# Reading mutations in a minibinder against sigma-24

The target is bacterial RNA polymerase subunit sigma-24: MAKDYSKYSDEHLVKMSASDDKLAFAAIVNRYKNDIAIVIKGMLGNVAEVDDIGLEVFVRFYNSIRKFRGDSALKTYLTRIAINLSLNEIKSRKRKRWLSFDEKPKEIISISDIFSQKDTEEIVNMGLNQLEPKFRSVIVLRLMQGYSTKEVSEILNLPIGTVLSRLSRAQEKLRHIILKLDKTQKNG

The starting minibinder is: MSEEVKKEFEELLEEFKKNPRAALKIYRFFRRLEEEAKKNGESTEEIEELKREFREFYSKYLELAKAKGREPSPYERLLFVLFDSPPDL

Backbone model:
């Protein structure tokens, strides 16, 4: 009796998962893991912790699955968790650097090691990593994930006007950064 | 606008069809033209027309890619939005 879990709606998979169908939950993970990884990479960079934080998103959802009422789309709910975990990780990294100021952060990666493949993804993530987290979050949600300004406002708990002004500033900063990265790579 | 500049733009569009990252080369090309126009005290109107032409071309490219199930990645969409924006107000 093989089920094709990939064909079920999100609502169906959530109901089945809440009734201890572990394969239904695995289907939710498979459906959304790449979208969640894109969010986390945009916030933290292409670092080893991306997979661990991605797993934590789904662990937290699993532990609260019976409380999920469907008030938002499943993707939006998972994205909210991913953003919160990423911001907490950024705060934790700042605290660790303060306490261990003699050590360099392990986030510093040789640019030459990155450019072998997936050049578009890598240059975008390098550019995002040079933005402050408040600018990264609005870019990732609005421009990469396609959330409306209202949805971004709700996810980040910010006034809509703040989302609009940050997005405008973030776009200009990111444009400048990416053009510099592309120019350096072309001349190097 | 010289025929050599228009030829360069057409060559960049052909490169873009093969590799969407070439959008960055097209925006660098526009920046170079704008800097030259400013240095020479020239109008940028023809440059803005080329930008509109690229915007229309890229929009059609996205529609065709979507119809063939080859939607651009979130990273490619971000690059388009970053470099296809009108002047900030």
């Amino acid at each position: 009796m093989a089920k094709d879990y990939s064909k079920y709606s999100d609502e169906h998979l959530v109901k089945m998962s809440a009734s201890d169908d572990k394969l239904a939950f695995a289907a939710i993970v498979n459906r959304y893991k790449n979208d969640i990884a894109i969010v986390i990479k945009g916030m933290l960079g292409n670092v080893a912790e991306v997979d661990d934080i991605g797993l934590e998103v789904f662990v937290r959802f699993y532990n609260s699955i019976r409380k999920f009422r469907g008030d938002s789309a499943l993707k939006t709910y998972l994205t909210r968790i991913a953003i919160n975990l990423s911001l907490n990780e950024i705060k934790s990294r700042k605290r660790k650097r303060w306490l261990s100021f003699d050590e360099k952060p392990k986030e510093i990666i040789s640019i030459s090691d990155i450019f072998s493949q997936k050049d578009t993804e890598e240059i975008v993530n390098m550019g995002l990593n040079q933005l402050e987290p408040k600018f990264r979050s609005v870019i990732v949600l609005r421009l990469m994930q396609g959330y409306s300004t209202k949805e971004v406002s709700e996810i980040l708990n910010l006034p809509i006007g703040t989302v609009l002004s940050r997005l405008s500033r973030a776009q200009e900063k990111l444009r400048h950064i990416i053009l510099k990265l592309d120019k350096t790579q072309k001349n190097g | 606008m010289s025929e050599e500049v228009k030829k360069e733009f057409e060559e960049l569009l052909e490169e873009f069809k093969k590799n969407p990252r070439a959008a960055l080369k097209i925006y660098r090309f526009f920046r170079r033209l704008e800097e030259e126009a400013k240095k020479n005290g020239e109008s940028t109107e023809e440059i803005e027309e080329l930008k509109r032409e690229f915007r229309e071309f890229y929009s059609k490219y996205l529609e065709l890619a979507k119809a063939k199930g080859r939607e651009p990645s979130p990273y490619e969409r971000l690059l388009f939005v970053l470099f296809d924006s009108p002047p900030d107000l």

All structures and binding outcomes here are predictions, untested by experiment.

## Helix 4 and helix 2

Problem: Trial 1 makes L79D/L82V in the starting design, the first parent. The binder's Leu79 rests on the target's Val124, while Leu82 contacts Gln171 and Leu174 and hydrogen-bonds through its backbone to Arg175. What happens?

Solution: The modelled interaction gets much weaker, with no reliable pose. Burying a charge and shortening a nonpolar anchor could both hurt, but their effects cannot be separated.

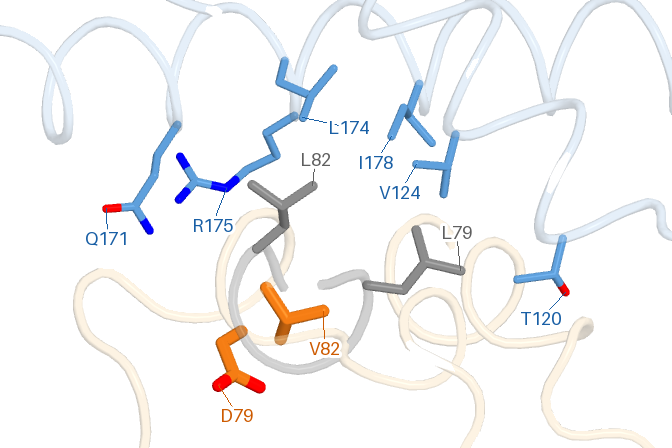
L79D/L82V overlaid on the parent's pose near target Val124 and Leu174, with old side chains gray, new ones orange and target residues blue. Dashes in these pictures mark polar contacts in a single prediction; some don't hold up in repeat predictions, and the text doesn't count them.

Problem: The binder's Arg21, in helix 2, forms salt bridges with target Asp119 and Asp182, hydrogen-bonds to Gln185 and touches Ile123. How does R21E fare?

Solution: It is less likely to bind, by the model, and its placement is uncertain. Glutamate probably repels the two aspartates.

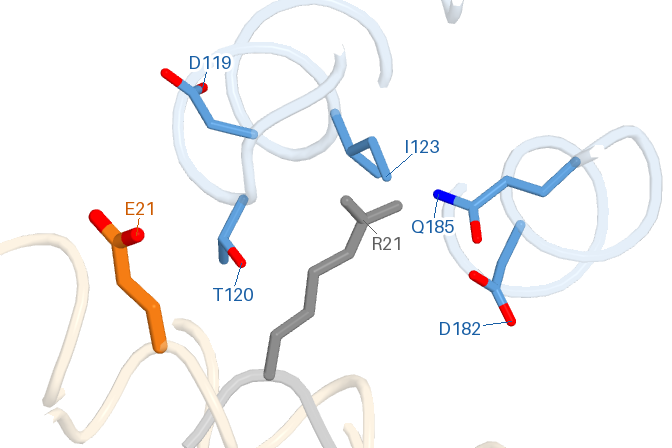
R21E with target Asp119, Asp182 and Gln185.

Problem: What does L79T alone do to the helix 4 position facing target Val124?

Solution: The variant is inferior by the score and lacks a dependable pose. Shorter and more polar, threonine presumably covers the valine poorly.

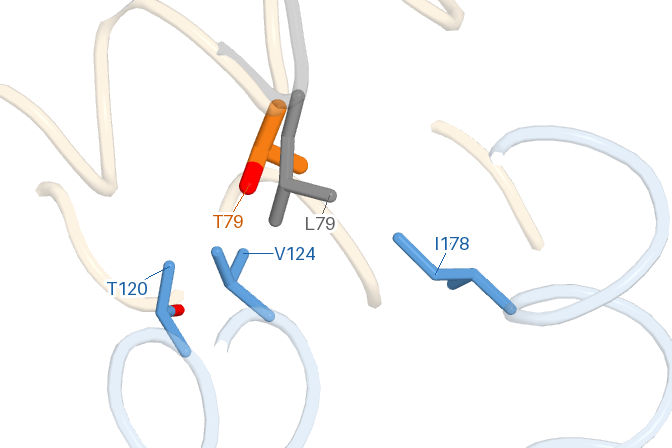
L79T with target Thr120, Val124 and Ile178.

Problem: Arg77 in helix 4 hydrogen-bonds to the backbone of target Met144. What follows from R77P?

Solution: Predicted binding weakens, and no clear pose emerges. Proline cannot donate that bond and may distort the helix.

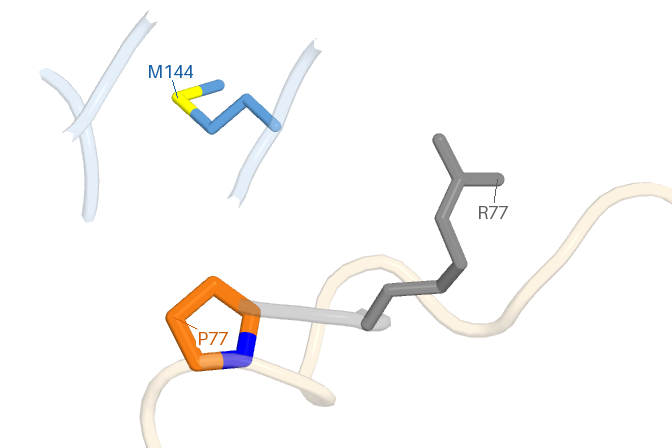
R77P overlaid on the parent's pose, with target Met144.

Problem: Leu24 in helix 2 lies against target Ile178 and Asp182, and Leu79 against Val124. How does L24Q/L79Y compare?

Solution: The model rates binding less likely and cannot place the binder confidently. Glutamine adds polarity and tyrosine adds bulk, and either could disturb the packing.

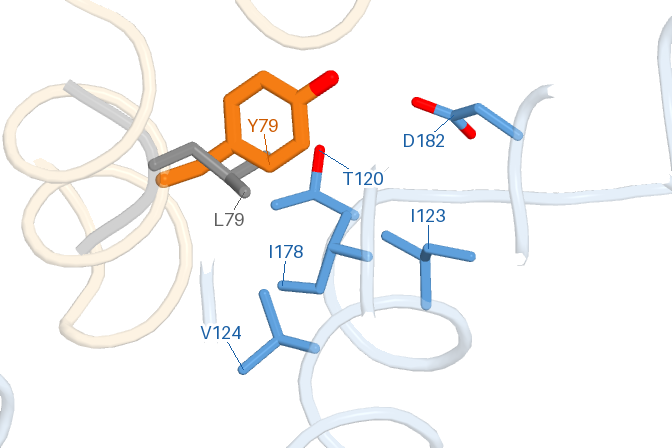
L79Y with target Ile123, Val124 and Ile178.

## The nonpolar face of helix 4

Problem: The binder's Tyr75 touches target Ile38, Glu121, Val124 and Met144. What is the effect of Y75F?

Solution: It is far inferior by the score, with no trustworthy pose. Only the hydroxyl is removed, so it appears to matter, though the parent's contacts do not show why.

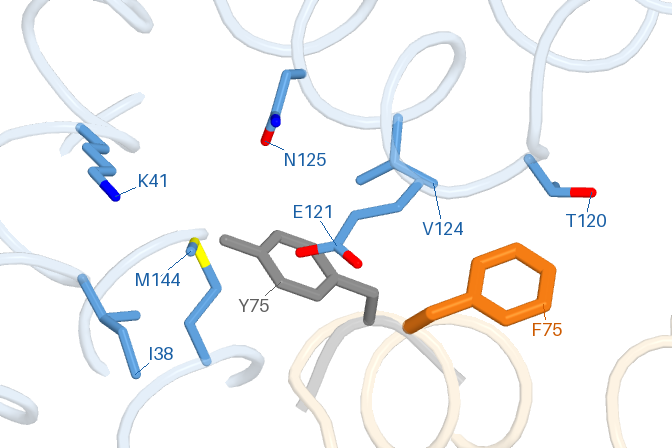
Y75F with target Ile38, Glu121, Val124 and Met144.

Problem: And Y75E, against the same four target residues?

Solution: The modelled interaction weakens sharply, again without a settled pose. Glutamate loses the ring and brings a like charge toward Glu121. Together, these trials suggest the site needs both ring and hydroxyl.

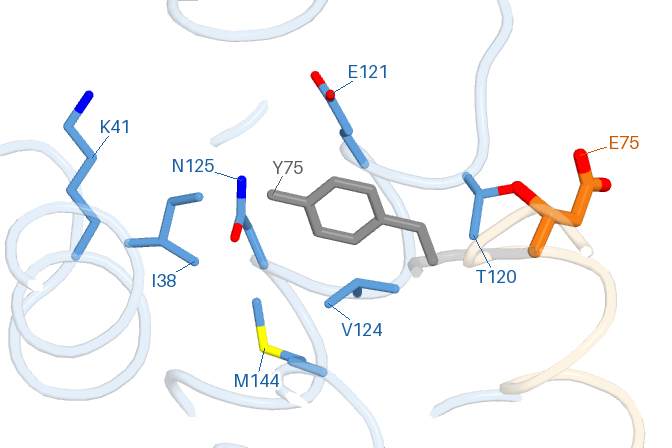
Y75E with target Ile38, Lys41, Glu121 and Met144.

Problem: The binder's Leu78 nestles among target Ile139, Leu143, Met144 and Leu174. What does L78W do?

Solution: Binding becomes much less likely, by the model, and the pose is unresolved. Tryptophan is probably too large for this pocket.

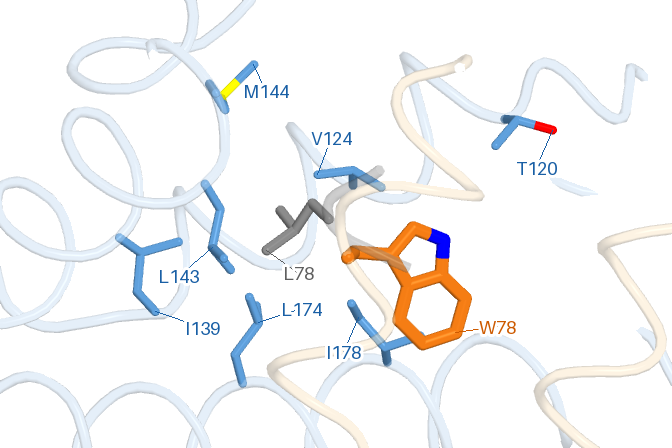
L78W with target Ile139, Leu143, Met144 and Leu174.

Problem: How does L79V fare opposite target Val124?

Solution: It is inferior by the score, with no firm placement. Nonpolar character is apparently not enough: like threonine, valine is shorter than leucine and branches next to the backbone, which suits helices less well.

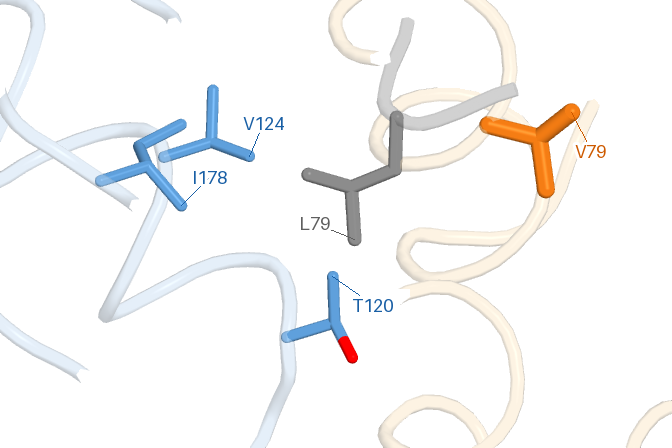
L79V with target Thr120, Val124 and Ile178.

## The interface rim and its surroundings

Problem: Leu24 contacts target Ile178 and Asp182. What happens with L24V?

Solution: The modelled interaction gets stronger, and this becomes the parent. Val24 touches target Leu179 and Asp182, and the binder's Tyr75 gains contact with Thr120. The smaller side chain may let the helices settle more closely.

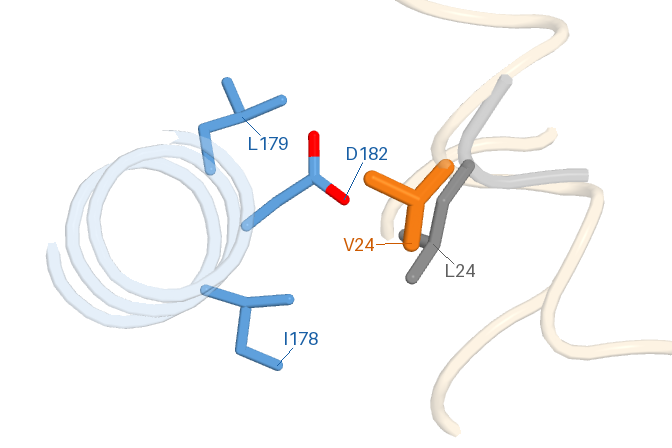
L24V with target Ile178, Leu179 and Asp182.

Problem: Leu64, in helix 3, has no lasting contact with the target. What does L64E bring?

Solution: It is superior by the score and is carried forward. Glu64 also stays clear of the target, so contacts do not explain the gain.

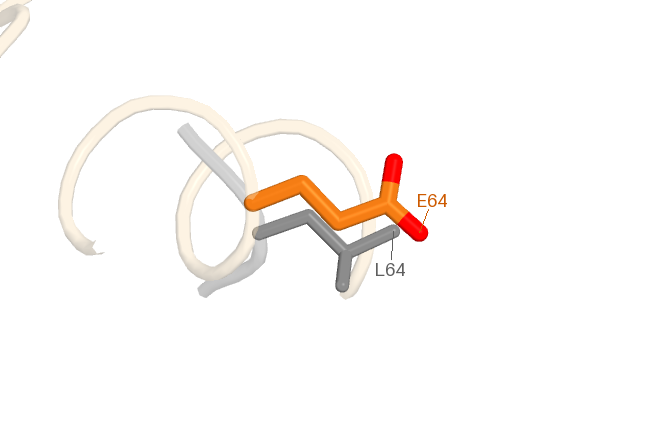
L64E, with no target residue near enough to draw.

Problem: Arg21 now touches target Asp119 and Ile123, hydrogen-bonds to Thr120 and Gln185, and pairs with Asp182. How does R21L compare?

Solution: Predicted binding is about unchanged, so the parent stays. Leu21 packs against target Phe115, Thr120 and Ile123, and Val24 also reaches Phe115. The binder's Asn19 loses a hydrogen bond to Asp119, and Leu79 loses contact with Ile178. Nonpolar packing seems to offset the lost bonds, so a positive charge looks optional here.

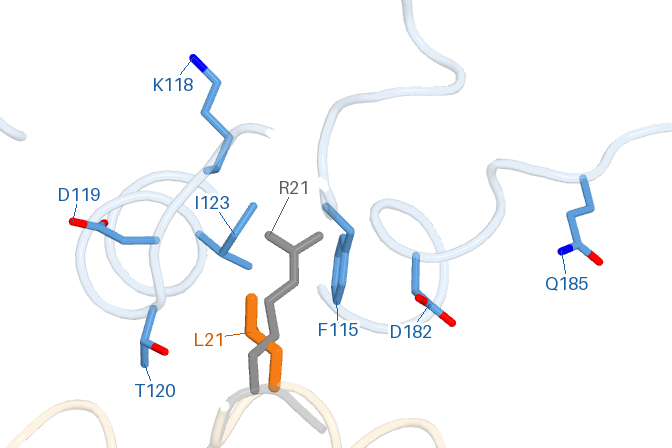
R21L with target Phe115, Thr120, Ile123 and Asp182.

Problem: In helix 4, Pro74 meets target Ile38 and Met144; Leu79 meets Thr120, Val124 and Ile178; and Phe83 meets Arg175, Ile178 and Leu179. What comes of P74G/L79I/F83A?

Solution: The modelled interaction is far weaker, with no credible pose. Glycine and alanine remove packing surface while isoleucine reshapes it, and no single mutation can be blamed.

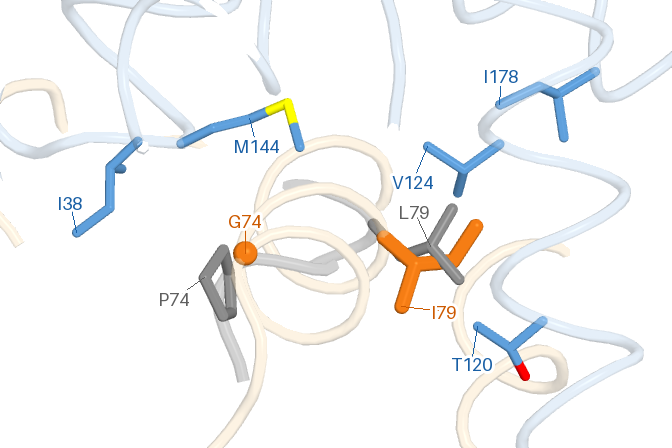
P74G and L79I with target Ile38, Val124, Met144 and Ile178.

Problem: Neither Lys25 in helix 2 nor Pro86 in the tail loop holds a steady target contact. How does K25R/P86G do?

Solution: It is more likely to bind, by the model, and becomes the parent. Arg25 just grazes target Asp182, Gly86 makes no lasting contact, and the binder's Arg28 gains packing on Lys183. Arginine's reach or a more flexible tail might contribute.

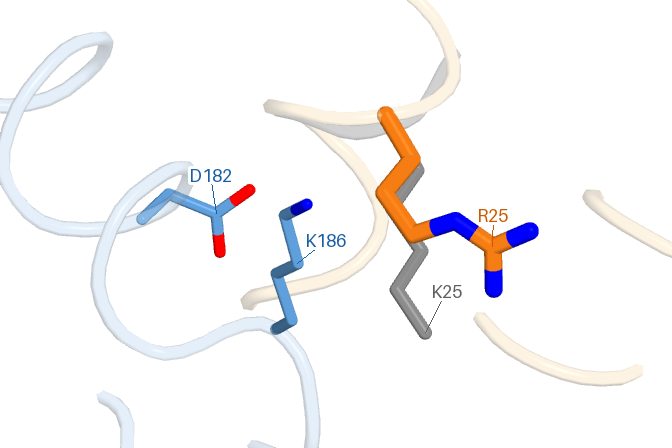
K25R with target Asp182 and Lys186.

Problem: Glu35 in helix 2 makes no regular contact with the target. What does E35R change?

Solution: The score stays roughly level, and the parent is kept. Arg35 is also off the interface, which probably explains the tolerance.

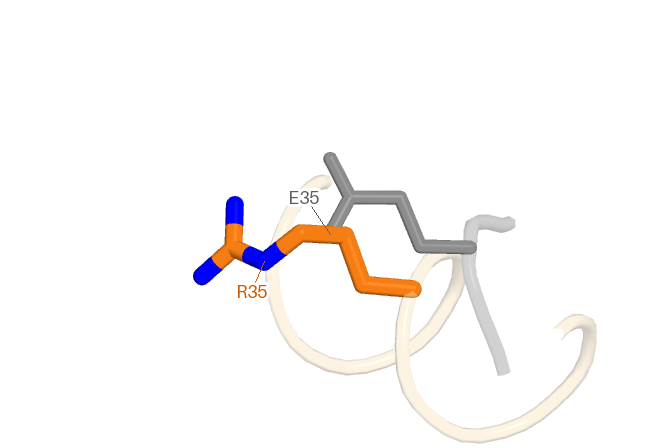
E35R, with no target residue in drawing range.

## The ends of the interface and the binder's loops

Problem: Arg28 packs against target Leu179 and Lys183, hydrogen-bonds to the Leu179 backbone and pairs with Asp182. Pro74 touches target Ile38 and Met144, while Asp84, in the tail, has no steady partner. What does R28K/P74V/D84R do?

Solution: The modelled interaction strengthens, giving a new parent. Lys28 keeps the Leu179 packing and Asp182 salt bridge, Val74 keeps proline's partners, and Arg84 stays free of the target. The binder's Glu76 gains contact with Thr120 and its Asp88 pairs with Arg175, while Asn19 loses a hydrogen bond to Thr120 and Arg21 leaves Asp119. The tail's new salt bridge may help, but no mutation can be credited alone.

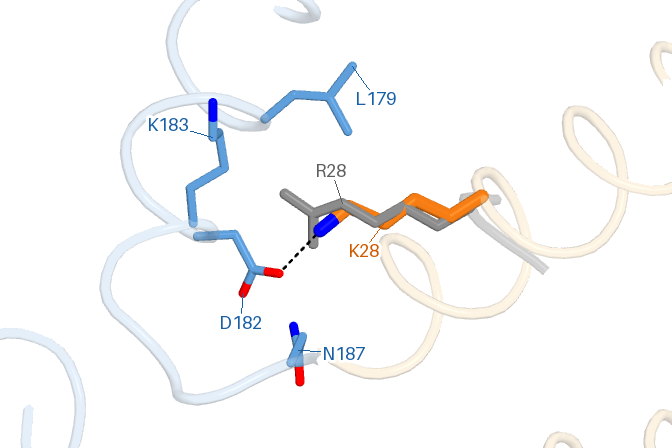
R28K with target Leu179, Asp182 and Lys183.

Problem: Glu35 and the tail's Ser85 both lack steady target contacts. How does E35R/S85T fare?

Solution: It is inferior by the score and is dropped. Neither new residue engages the target, but the binder's Asp88 loses its salt bridge to Arg175. Since E35R was neutral in an earlier parent, threonine may be shifting the tail, though it was not tested alone.

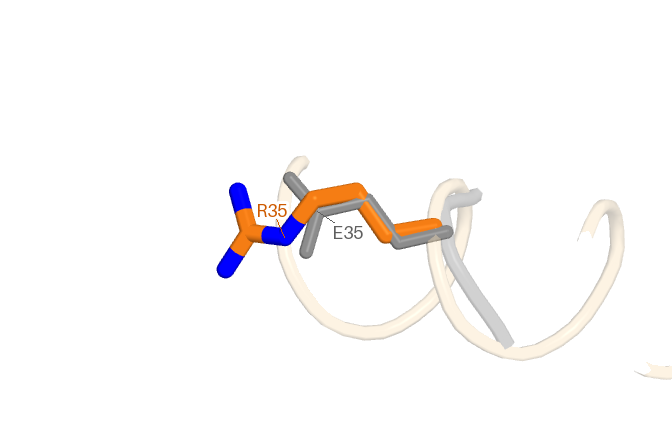
E35R from E35R/S85T, with no target residue close enough to show.

Problem: Tyr61 in helix 3 and Glu71 in a loop have no persistent target contacts. What follows from Y61H/E71S?

Solution: Binding is about as likely as before, by the model, and the parent remains. Neither replacement engages the target. The binder's Asn19 and Arg21 pick up contacts with Asp119 while Glu76 loses Thr120, shifts that may cancel.

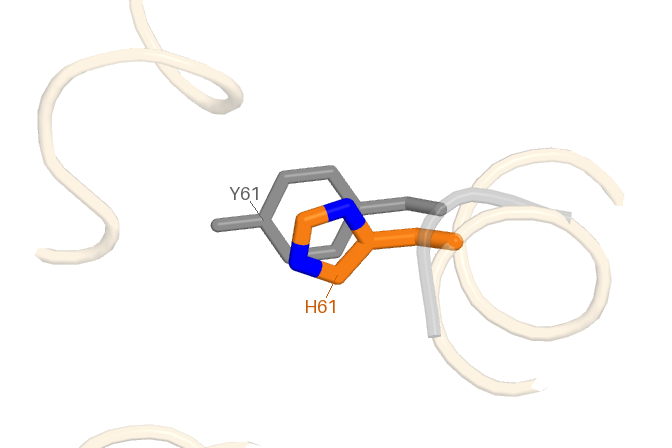
Y61H, with no target residue nearby to draw.

## What the target asks of a binder

The best design comes from trial 16 and carries L24V/K25R/R28K/L64E/P74V/D84R/P86G. It is far superior to the start by the score, and its interface is predicted with confidence.

Its sequence is: MSEEVKKEFEELLEEFKKNPRAAVRIYKFFRRLEEEAKKNGESTEEIEELKREFREFYSKYLEEAKAKGREPSVYERLLFVLFRSGPDL

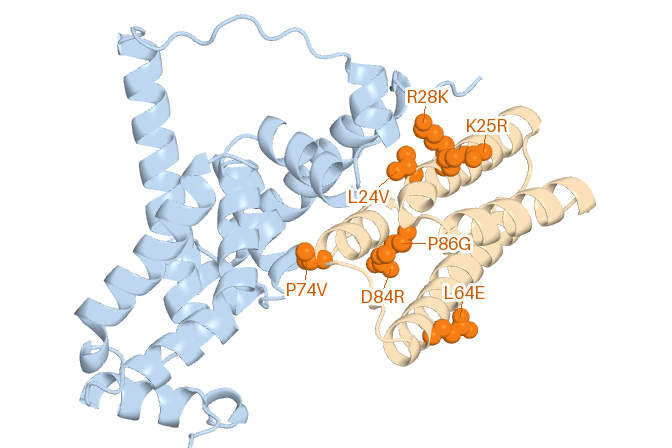
The final complex, with the target pale blue, the binder pale orange and side chains that differ from the start as orange spheres.

The predictions favor a largely nonpolar helix 4 with closely fitted side chains: tyrosine at 75 against target Val124 and Met144, leucine at 78 among Ile139, Leu143 and Met144, and leucine at 79 by Thr120 and Ile178. Val74, Val81, Leu82 and Phe83 extend that face, though none was tested alone.

On helix 2, they favor a compact valine at 24, with basic residues at 21 and 28 pairing with target Asp182; leucine serves about equally at 21. In the tail, the binder's Asp88 salt bridge to target Arg175 seems worth preserving.

The model disfavors an acid at 21 or 75, removing the Tyr75 hydroxyl, tryptophan at 78, proline at 77, and short, branched residues at 79.